# Shaping a nanobody against a YhcG N-terminal domain

The starting design is a 112-residue nanobody that lies against a largely helical face of its target, a YhcG N-terminal domain-containing protein. All structures and binding effects here come from modeling, and none has been tested experimentally.

Target sequence: MASEILTKAYQELLDDLKNRIRNARVRAANSVNRELILLYWQIGKTTLECQAEEGWGSKVIERLADDLRHEFSDMLGLSRANLFYMRVFAEAYPEEQIVQQLAGQIPWWHNVVTIASLKDPKLREWYIRAYIENGGAGRCFPIA

Starting nanobody: EVQLVESGGGLVQAGGSLRLSCVASGITIGDYLMAWYRQPPGNERDWVATIFEDNTAYADSVKGRFTVSRDNAKNTLYLQMNSLEPEDTATYYCWDERNRIWGQGTLVTVSS

Predicted structure:
């Protein structure tokens, strides 16, 4: 039978390595998510500016989505629906800092549901912070 | 004109199943955010489930029993309701967030 000391030392090492791997994976996923949310915000910001200056309608935004998907066919998230919500998202959060610090920390679909369901900026911020603090347990409560 | 029409409601015994349908006309539902709500008798409208692209979310009271899905070829949103309880008795509504449009509702009654 293996020594109890060796078995205990091995188990402690294993537990430590498991925790380090989990933490590193979480940090990497959060970084990828933040960059994706920032990209979506930038696309939305640009389309808002074009809408105001050039009079872009919904058909032009839909064509843009189709053209982007054609060019970046291996990239998810360039659907017509997503580009629509990228514009809504940039309208909801005109300051990049809020995206960097808050909205970039939660998944895209949670951001969409939050801005769609809540109009009050303080409630939106509260839900984002609650999601972050609870490790992804946030819910949406649209007003009827 | 954009319309959402729910169907599939009815009377069912506790433990039973129903599938609700919401057929959209005047729009293509696509991957846009859609949701199911319910209004129990004498109460306010409560959120049930949301779908956006391939992502779904559920109220705690229905998680594991209800499944929201859609069929874009039929322009239809579904709610599969299993293990129904008397507390699930309500009028169920389809919600299209983009157009801010409610359906007419379909009544579900779960008898004990």
């Amino acid at each position: 039978m293996a020594s109890e000391i060796l078995t205990k030392a091995y188990q402690e090492l294993l537990d430590d390595l498991k925790n380090r791997i989990r933490n590193a994976r979480v940090r990497a996923a959060n970084s990828v998510n933040r960059e994706l949310i920032l990209l979506y915000w930038q696309i939305g910001k640009t389309t808002l500016e074009c809408q105001a200056e050039e009079g872009w309608g919904s058909k032009v935004i839909e064509r843009l989505a189709d053209d982007l998907r054609h060019e970046f066919s291996d990239m998810l998230g360039l659907s017509r629906a997503n580009l629509f919500y990228m514009r809504v998202f940039a309208e909801a959060y005109p300051e990049e800092q809020i995206v960097q610090q808050l909205a970039g920390q939660i998944p895209w679909w949670h951001n969409v549901v939050t801005i769609a369901s809540l109009k009050d900026p303080k409630l939106r911020e509260w839900y984002i912070r609650a999601y972050i603090e609870n490790g992804g347990a946030g819910r949406c409560f649209p007003i009827a | 004109e954009v319309q959402l029409v729910e169907s599939g409601g009815g009377l069912v015994q506790a433990g039973g199943s129903l599938r609700l349908s919401c057929v959209a006309s005047g729009i293509t539902i696509g991957d846009y955010l859609m949701a199911w709500y319910r209004q129990p008798p004498g109460n306010e409208r409560d959120w049930v489930a949301t779908i956006f692209e391939d992502n779904t979310a559920y109220a705690d009271s229905v998680k594991g029993r209800f499944t929201v899905s859609r069929d874009n070829a039929k322009n239809t949103l579904y709610l599969q309701m299993n293990s129904l309880e008397p507390e699930d008795t309500a009028t169920y509504y389809c919600w299209d967030e983009r157009n801010r449009i409610w359906g007419q509702g379909t009544l579900v009654t779960v008898s004990s």

Residues are numbered sequentially along each chain, without an antibody numbering scheme. In CDR1, the binder's Y32 and L33 meet the target around Y85. In CDR2, its F52, N55 and A57 gather around target W109, while its E53 hydrogen-bonds to target S79 and N82. In CDR3, its E97 and R98 reach target Y85 and F84, respectively.

All substitutions are in the binder. Each candidate is built on, and compared with, the best design so far, called the baseline.

## 1. D31E and R98G

The binder's D31 in CDR1 grazes target S79 and A81, and its R98 rests against target F84. Which direction does predicted binding move with D31E and R98G together?

Sharply downward. The candidate has no reliable placement on the target. Glycine removes the side chain that covered F84, but the pairing leaves each substitution's share unknown.

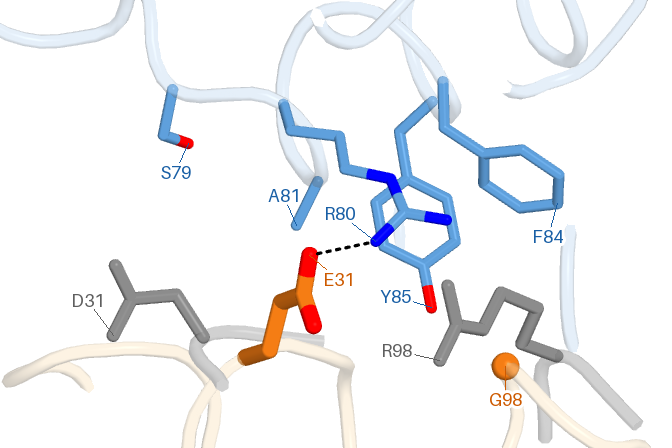
D31E and R98G near target S79, A81 and F84, with old side chains gray, new ones orange and target residues blue. Each close-up shows one of several predicted models, with close polar atoms joined by dashes; the text goes by what most predictions agree on, which may be fewer bonds.

## 2. E53K

The binder's E53 hydrogen-bonds to target S79 and N82. Does E53K weaken the modeled interaction?

Yes, greatly, and the nanobody's position becomes uncertain. Lysine reverses the charge and cannot accept hydrogen bonds, so it probably suits this polar patch poorly.

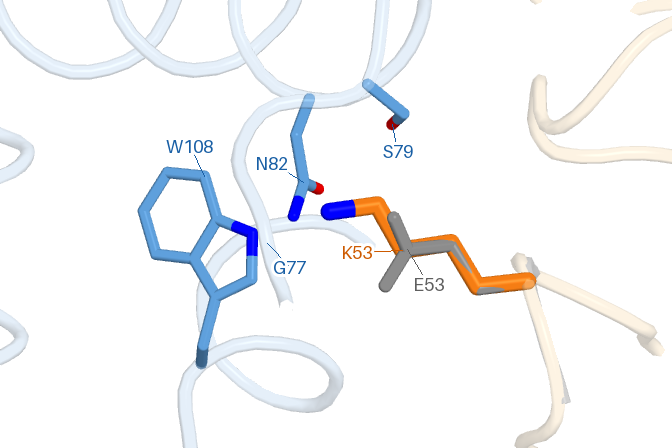
E53K, laid onto the earlier design's pose, near target S79 and N82.

## 3. R98F

The binder's R98 lies against target F84. In which direction does R98F push predicted binding?

Far downward, with no dependable docked arrangement. Pairing two aromatic rings might seem attractive, but this position may need polar character that phenylalanine lacks.

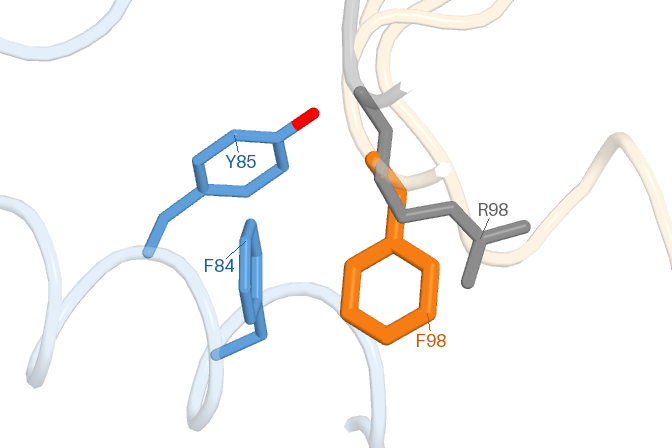
R98F beside target F84 and Y85.

## 4. Y32F

The binder's Y32 nestles against target A81, F84 and Y85. Does predicted binding rise after Y32F?

No, it stays about flat, and the baseline stands. Phenylalanine keeps all three neighbors, suggesting that the ring matters more than the hydroxyl here.

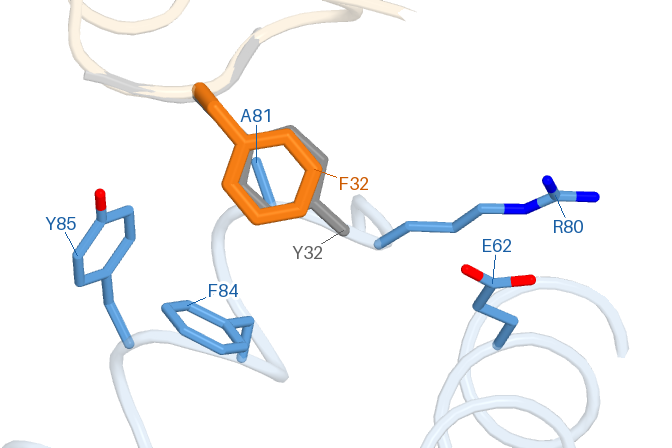
Y32F among target A81, F84 and Y85.

## 5. E97W

The binder's E97 hydrogen-bonds to target Y85 and touches A116. Which direction does computed binding move with E97W?

Essentially nowhere, so the substitution is dropped. Tryptophan contacts target A116, S117 and A144 but gives up the bond to Y85, and binder E53 loses its bond to target N82. These gains and losses may cancel.

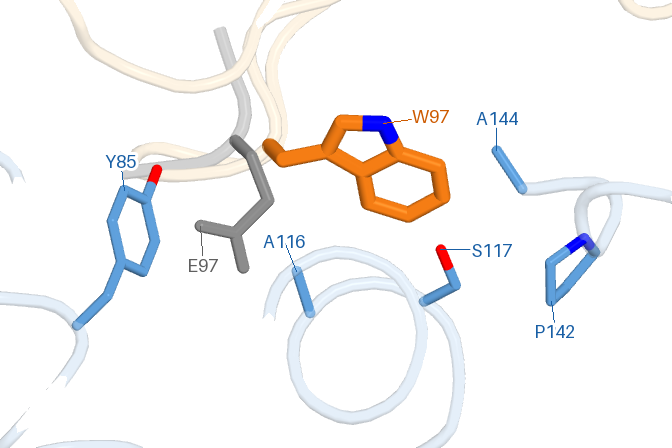
E97W near target Y85, A116, S117 and A144.

## 6. R98H

Arginine at binder position 98 leans on target F84. Does R98H weaken the predicted interaction?

No, it is essentially unaffected, and arginine stays. Histidine keeps the F84 contact, although binder E53 loses its bond to target N82. Unlike phenylalanine, histidine is polar, which may explain why it is tolerated.

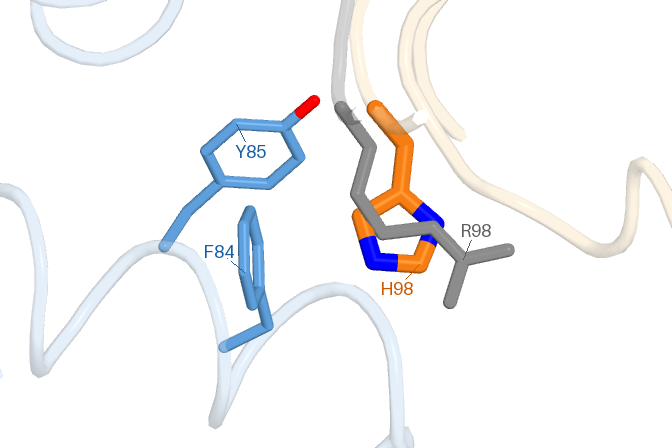
R98H beside target F84 and Y85.

## 7. T50F and Y58F

In CDR2, the binder's T50 only brushes target V113, and its Y58 makes no lasting contact. In which direction do T50F and Y58F push modeled binding?

Upward, and both enter the baseline. The binder's F50 settles against target W109 and V113, while its L33 loses V113 and its F58 remains unengaged. Filling a hydrophobic patch is a plausible explanation, but neither substitution is tried alone, so the gain belongs to the pair.

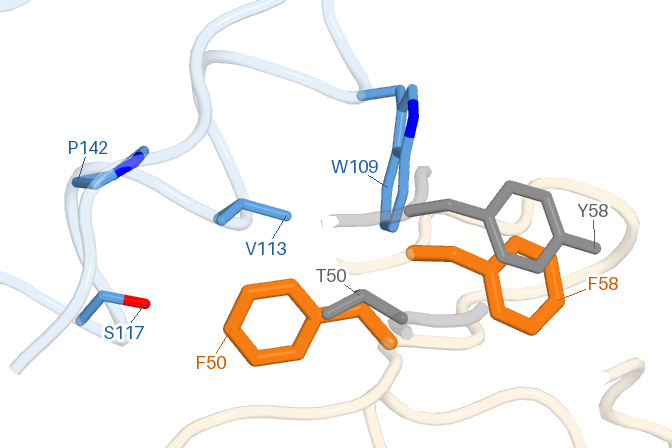
T50F and Y58F, with target W109, V113 and S117.

## 8. E97D

The binder's E97 now touches target Y85 and A116 and still hydrogen-bonds to Y85. Does predicted binding rise after E97D?

Yes, and D97 is carried forward. Aspartate keeps the hydrogen bond while shedding the other contacts, and binder L33 regains target V113. The shorter acid may hold Y85 with less crowding.

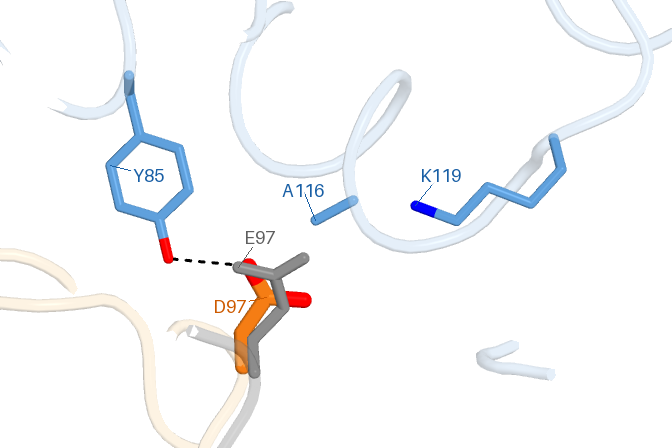
E97D near target Y85 and A116.

## 9. R98G

In this baseline, the binder's R98 forms a salt bridge with target E62 besides covering F84. Which direction does predicted binding move with R98G alone?

Downward. Glycine merely skims target Y85, and losing both arginine contacts probably accounts for the drop. Binder L33 gains a backbone hydrogen bond to target Y85, but binder E53 loses its bond to target S79.

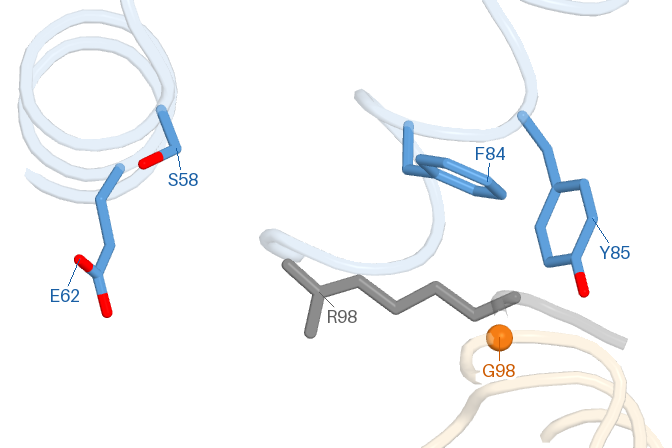
R98G with target E62, F84 and Y85.

## 10. T56K

The binder's T56 in CDR2 makes only glancing contact with target W109. Does T56K weaken the computed interaction?

No, it changes little, and threonine stays. Lysine is just as marginal to W109, suggesting that this side chain faces mostly solvent.

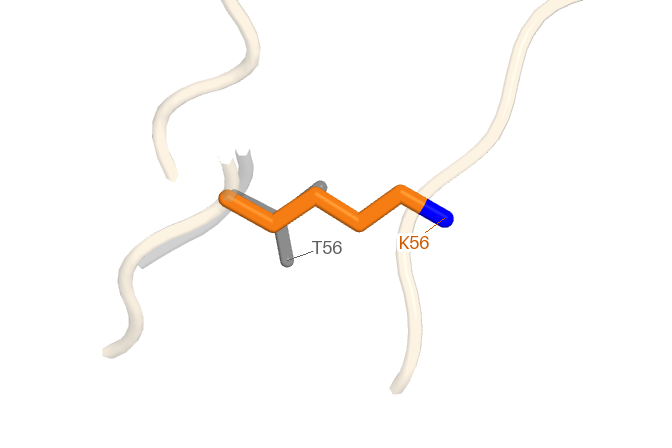
T56K, with no target residue close enough to be drawn.

## 11. F52I

The binder's F52 sits among target N82, Y85, W109 and V112. In which direction does F52I push predicted binding?

Steeply downward. Isoleucine keeps Y85 and V112 but loses N82 and W109, and binder L33 slips off target V113. Though hydrophobic, this short, branched side chain seems unable to span the pocket.

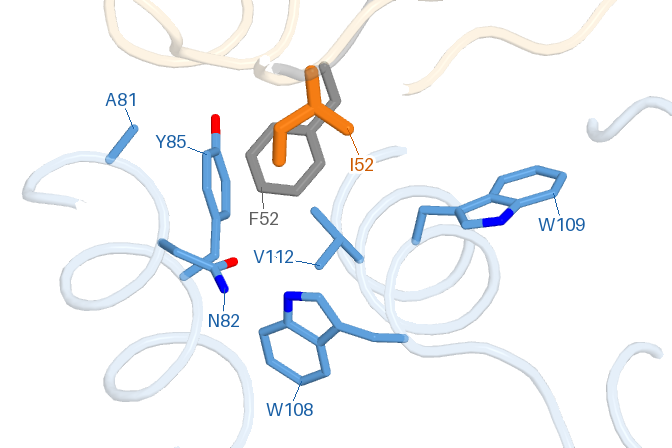
F52I among target N82, Y85, W109 and V112.

## 12. Y32I

The ring of binder Y32 meets target A81, F84 and Y85. Does modeled binding rise after Y32I?

No, it falls a long way. Isoleucine retains only a faint touch on A81, while binder L33 and F50 lose target V113 and F141, respectively. Since phenylalanine is tolerated here, the site appears to need a broad, flat ring.

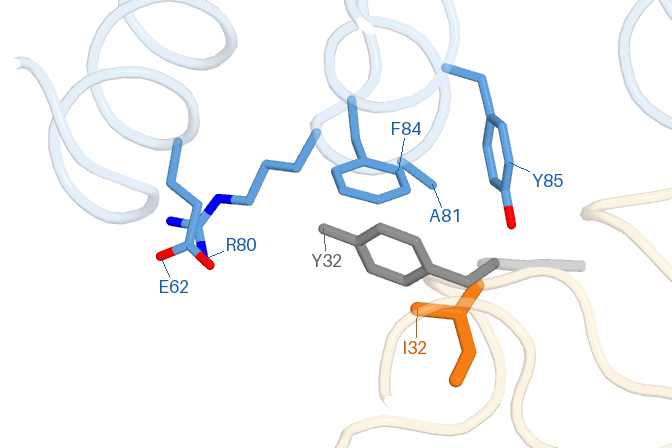
Y32I near target A81, F84 and Y85.

## 13. D31G

The binder's D31 lies at the fringe of target A81. Which direction does predicted binding move with D31G?

It stays roughly level, and the baseline is kept. Glycine also just brushes A81, and binder Y32 loses target Y85. The aspartate side chain apparently contributes little.

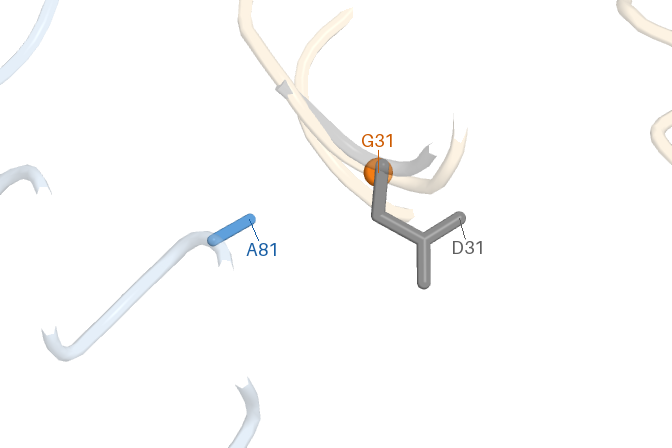
D31G beside target A81.

## 14. D97F and R98F

The binder's D97 hydrogen-bonds to target Y85, and its R98 engages target E62 and F84. Do D97F and R98F together weaken the predicted interaction?

Yes, severely, leaving no trustworthy binding arrangement. Phenylalanines can form neither the hydrogen bond nor the salt bridge. R98F alone is similarly damaging in the starting design, so the effect of D97F remains unclear.

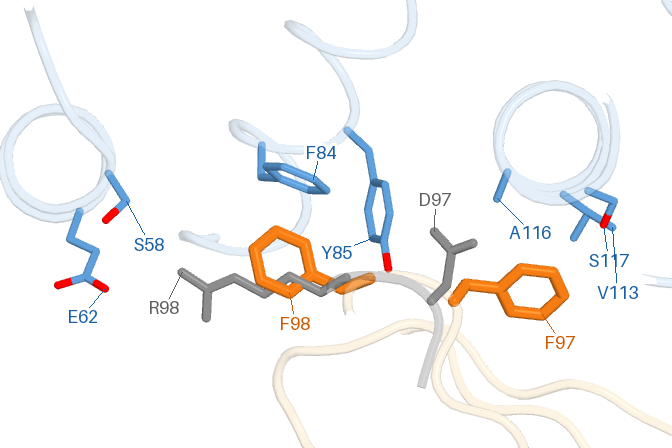
D97F and R98F near target E62, F84 and Y85.

## 15. F52M

Phenylalanine at binder position 52 contacts target N82, Y85, W109 and V112. In which direction does F52M push computed binding?

Upward, and M52 joins the baseline. Methionine trades N82 for A81 and keeps the other three. Unlike isoleucine it reaches W109, probably because it is long and flexible.

Its neighbors shift too. Binder Y32 leaves target Y85, touches R80 and hydrogen-bonds to E62. Binder L33 exchanges target V113 for W109, and binder F50 loses target F141. The gain may partly reflect this resettling.

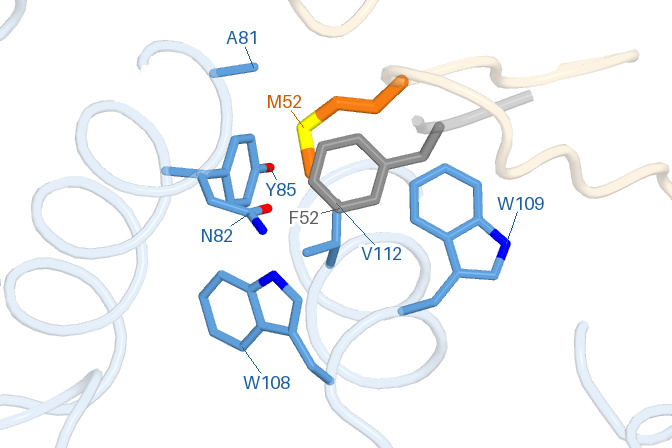
F52M among target A81, Y85, W109 and V112.

## The resulting design

The best design carries T50F, F52M, Y58F and E97D. It is predicted to bind far better than the start, and its interface is modeled with confidence.

Final nanobody: EVQLVESGGGLVQAGGSLRLSCVASGITIGDYLMAWYRQPPGNERDWVAFIMEDNTAFADSVKGRFTVSRDNAKNTLYLQMNSLEPEDTATYYCWDDRNRIWGQGTLVTVSS

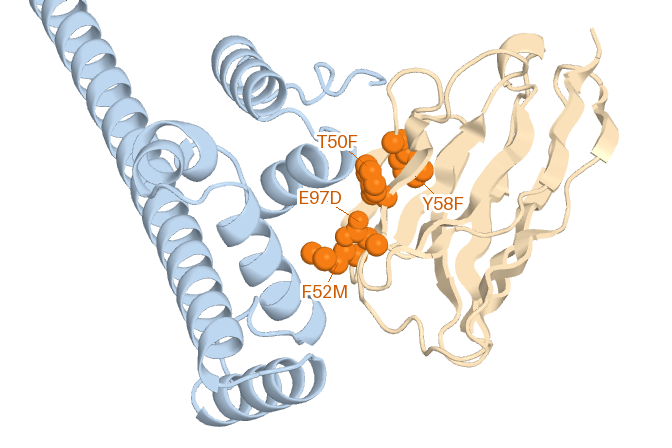
The whole final complex, with the target pale blue, the binder pale orange and side chains that differ from the start as orange spheres.

## What does this target want from a binder?

The predictions favor hydrophobic coverage of target Y85, W109, V112 and V113. Binder position 52 does best with methionine, which reaches both Y85 and W109, supported by L33 and A57. Phenylalanine at 50 also covers this patch, though its benefit is seen only alongside Y58F. Position 32 favors an aromatic ring against target A81 and F84.

Around that core, the models favor polar binder residues: glutamate at 53 for target S79, and arginine at 98 for target E62 and F84, with histidine tolerated in the starting design. Aspartate is preferred at 97, although its bond to target Y85 is not evident in the final model. Positions 31 and 56 look more forgiving.

The predictions argue against isoleucine at 32 or 52, lysine at 53, and glycine or phenylalanine at 98.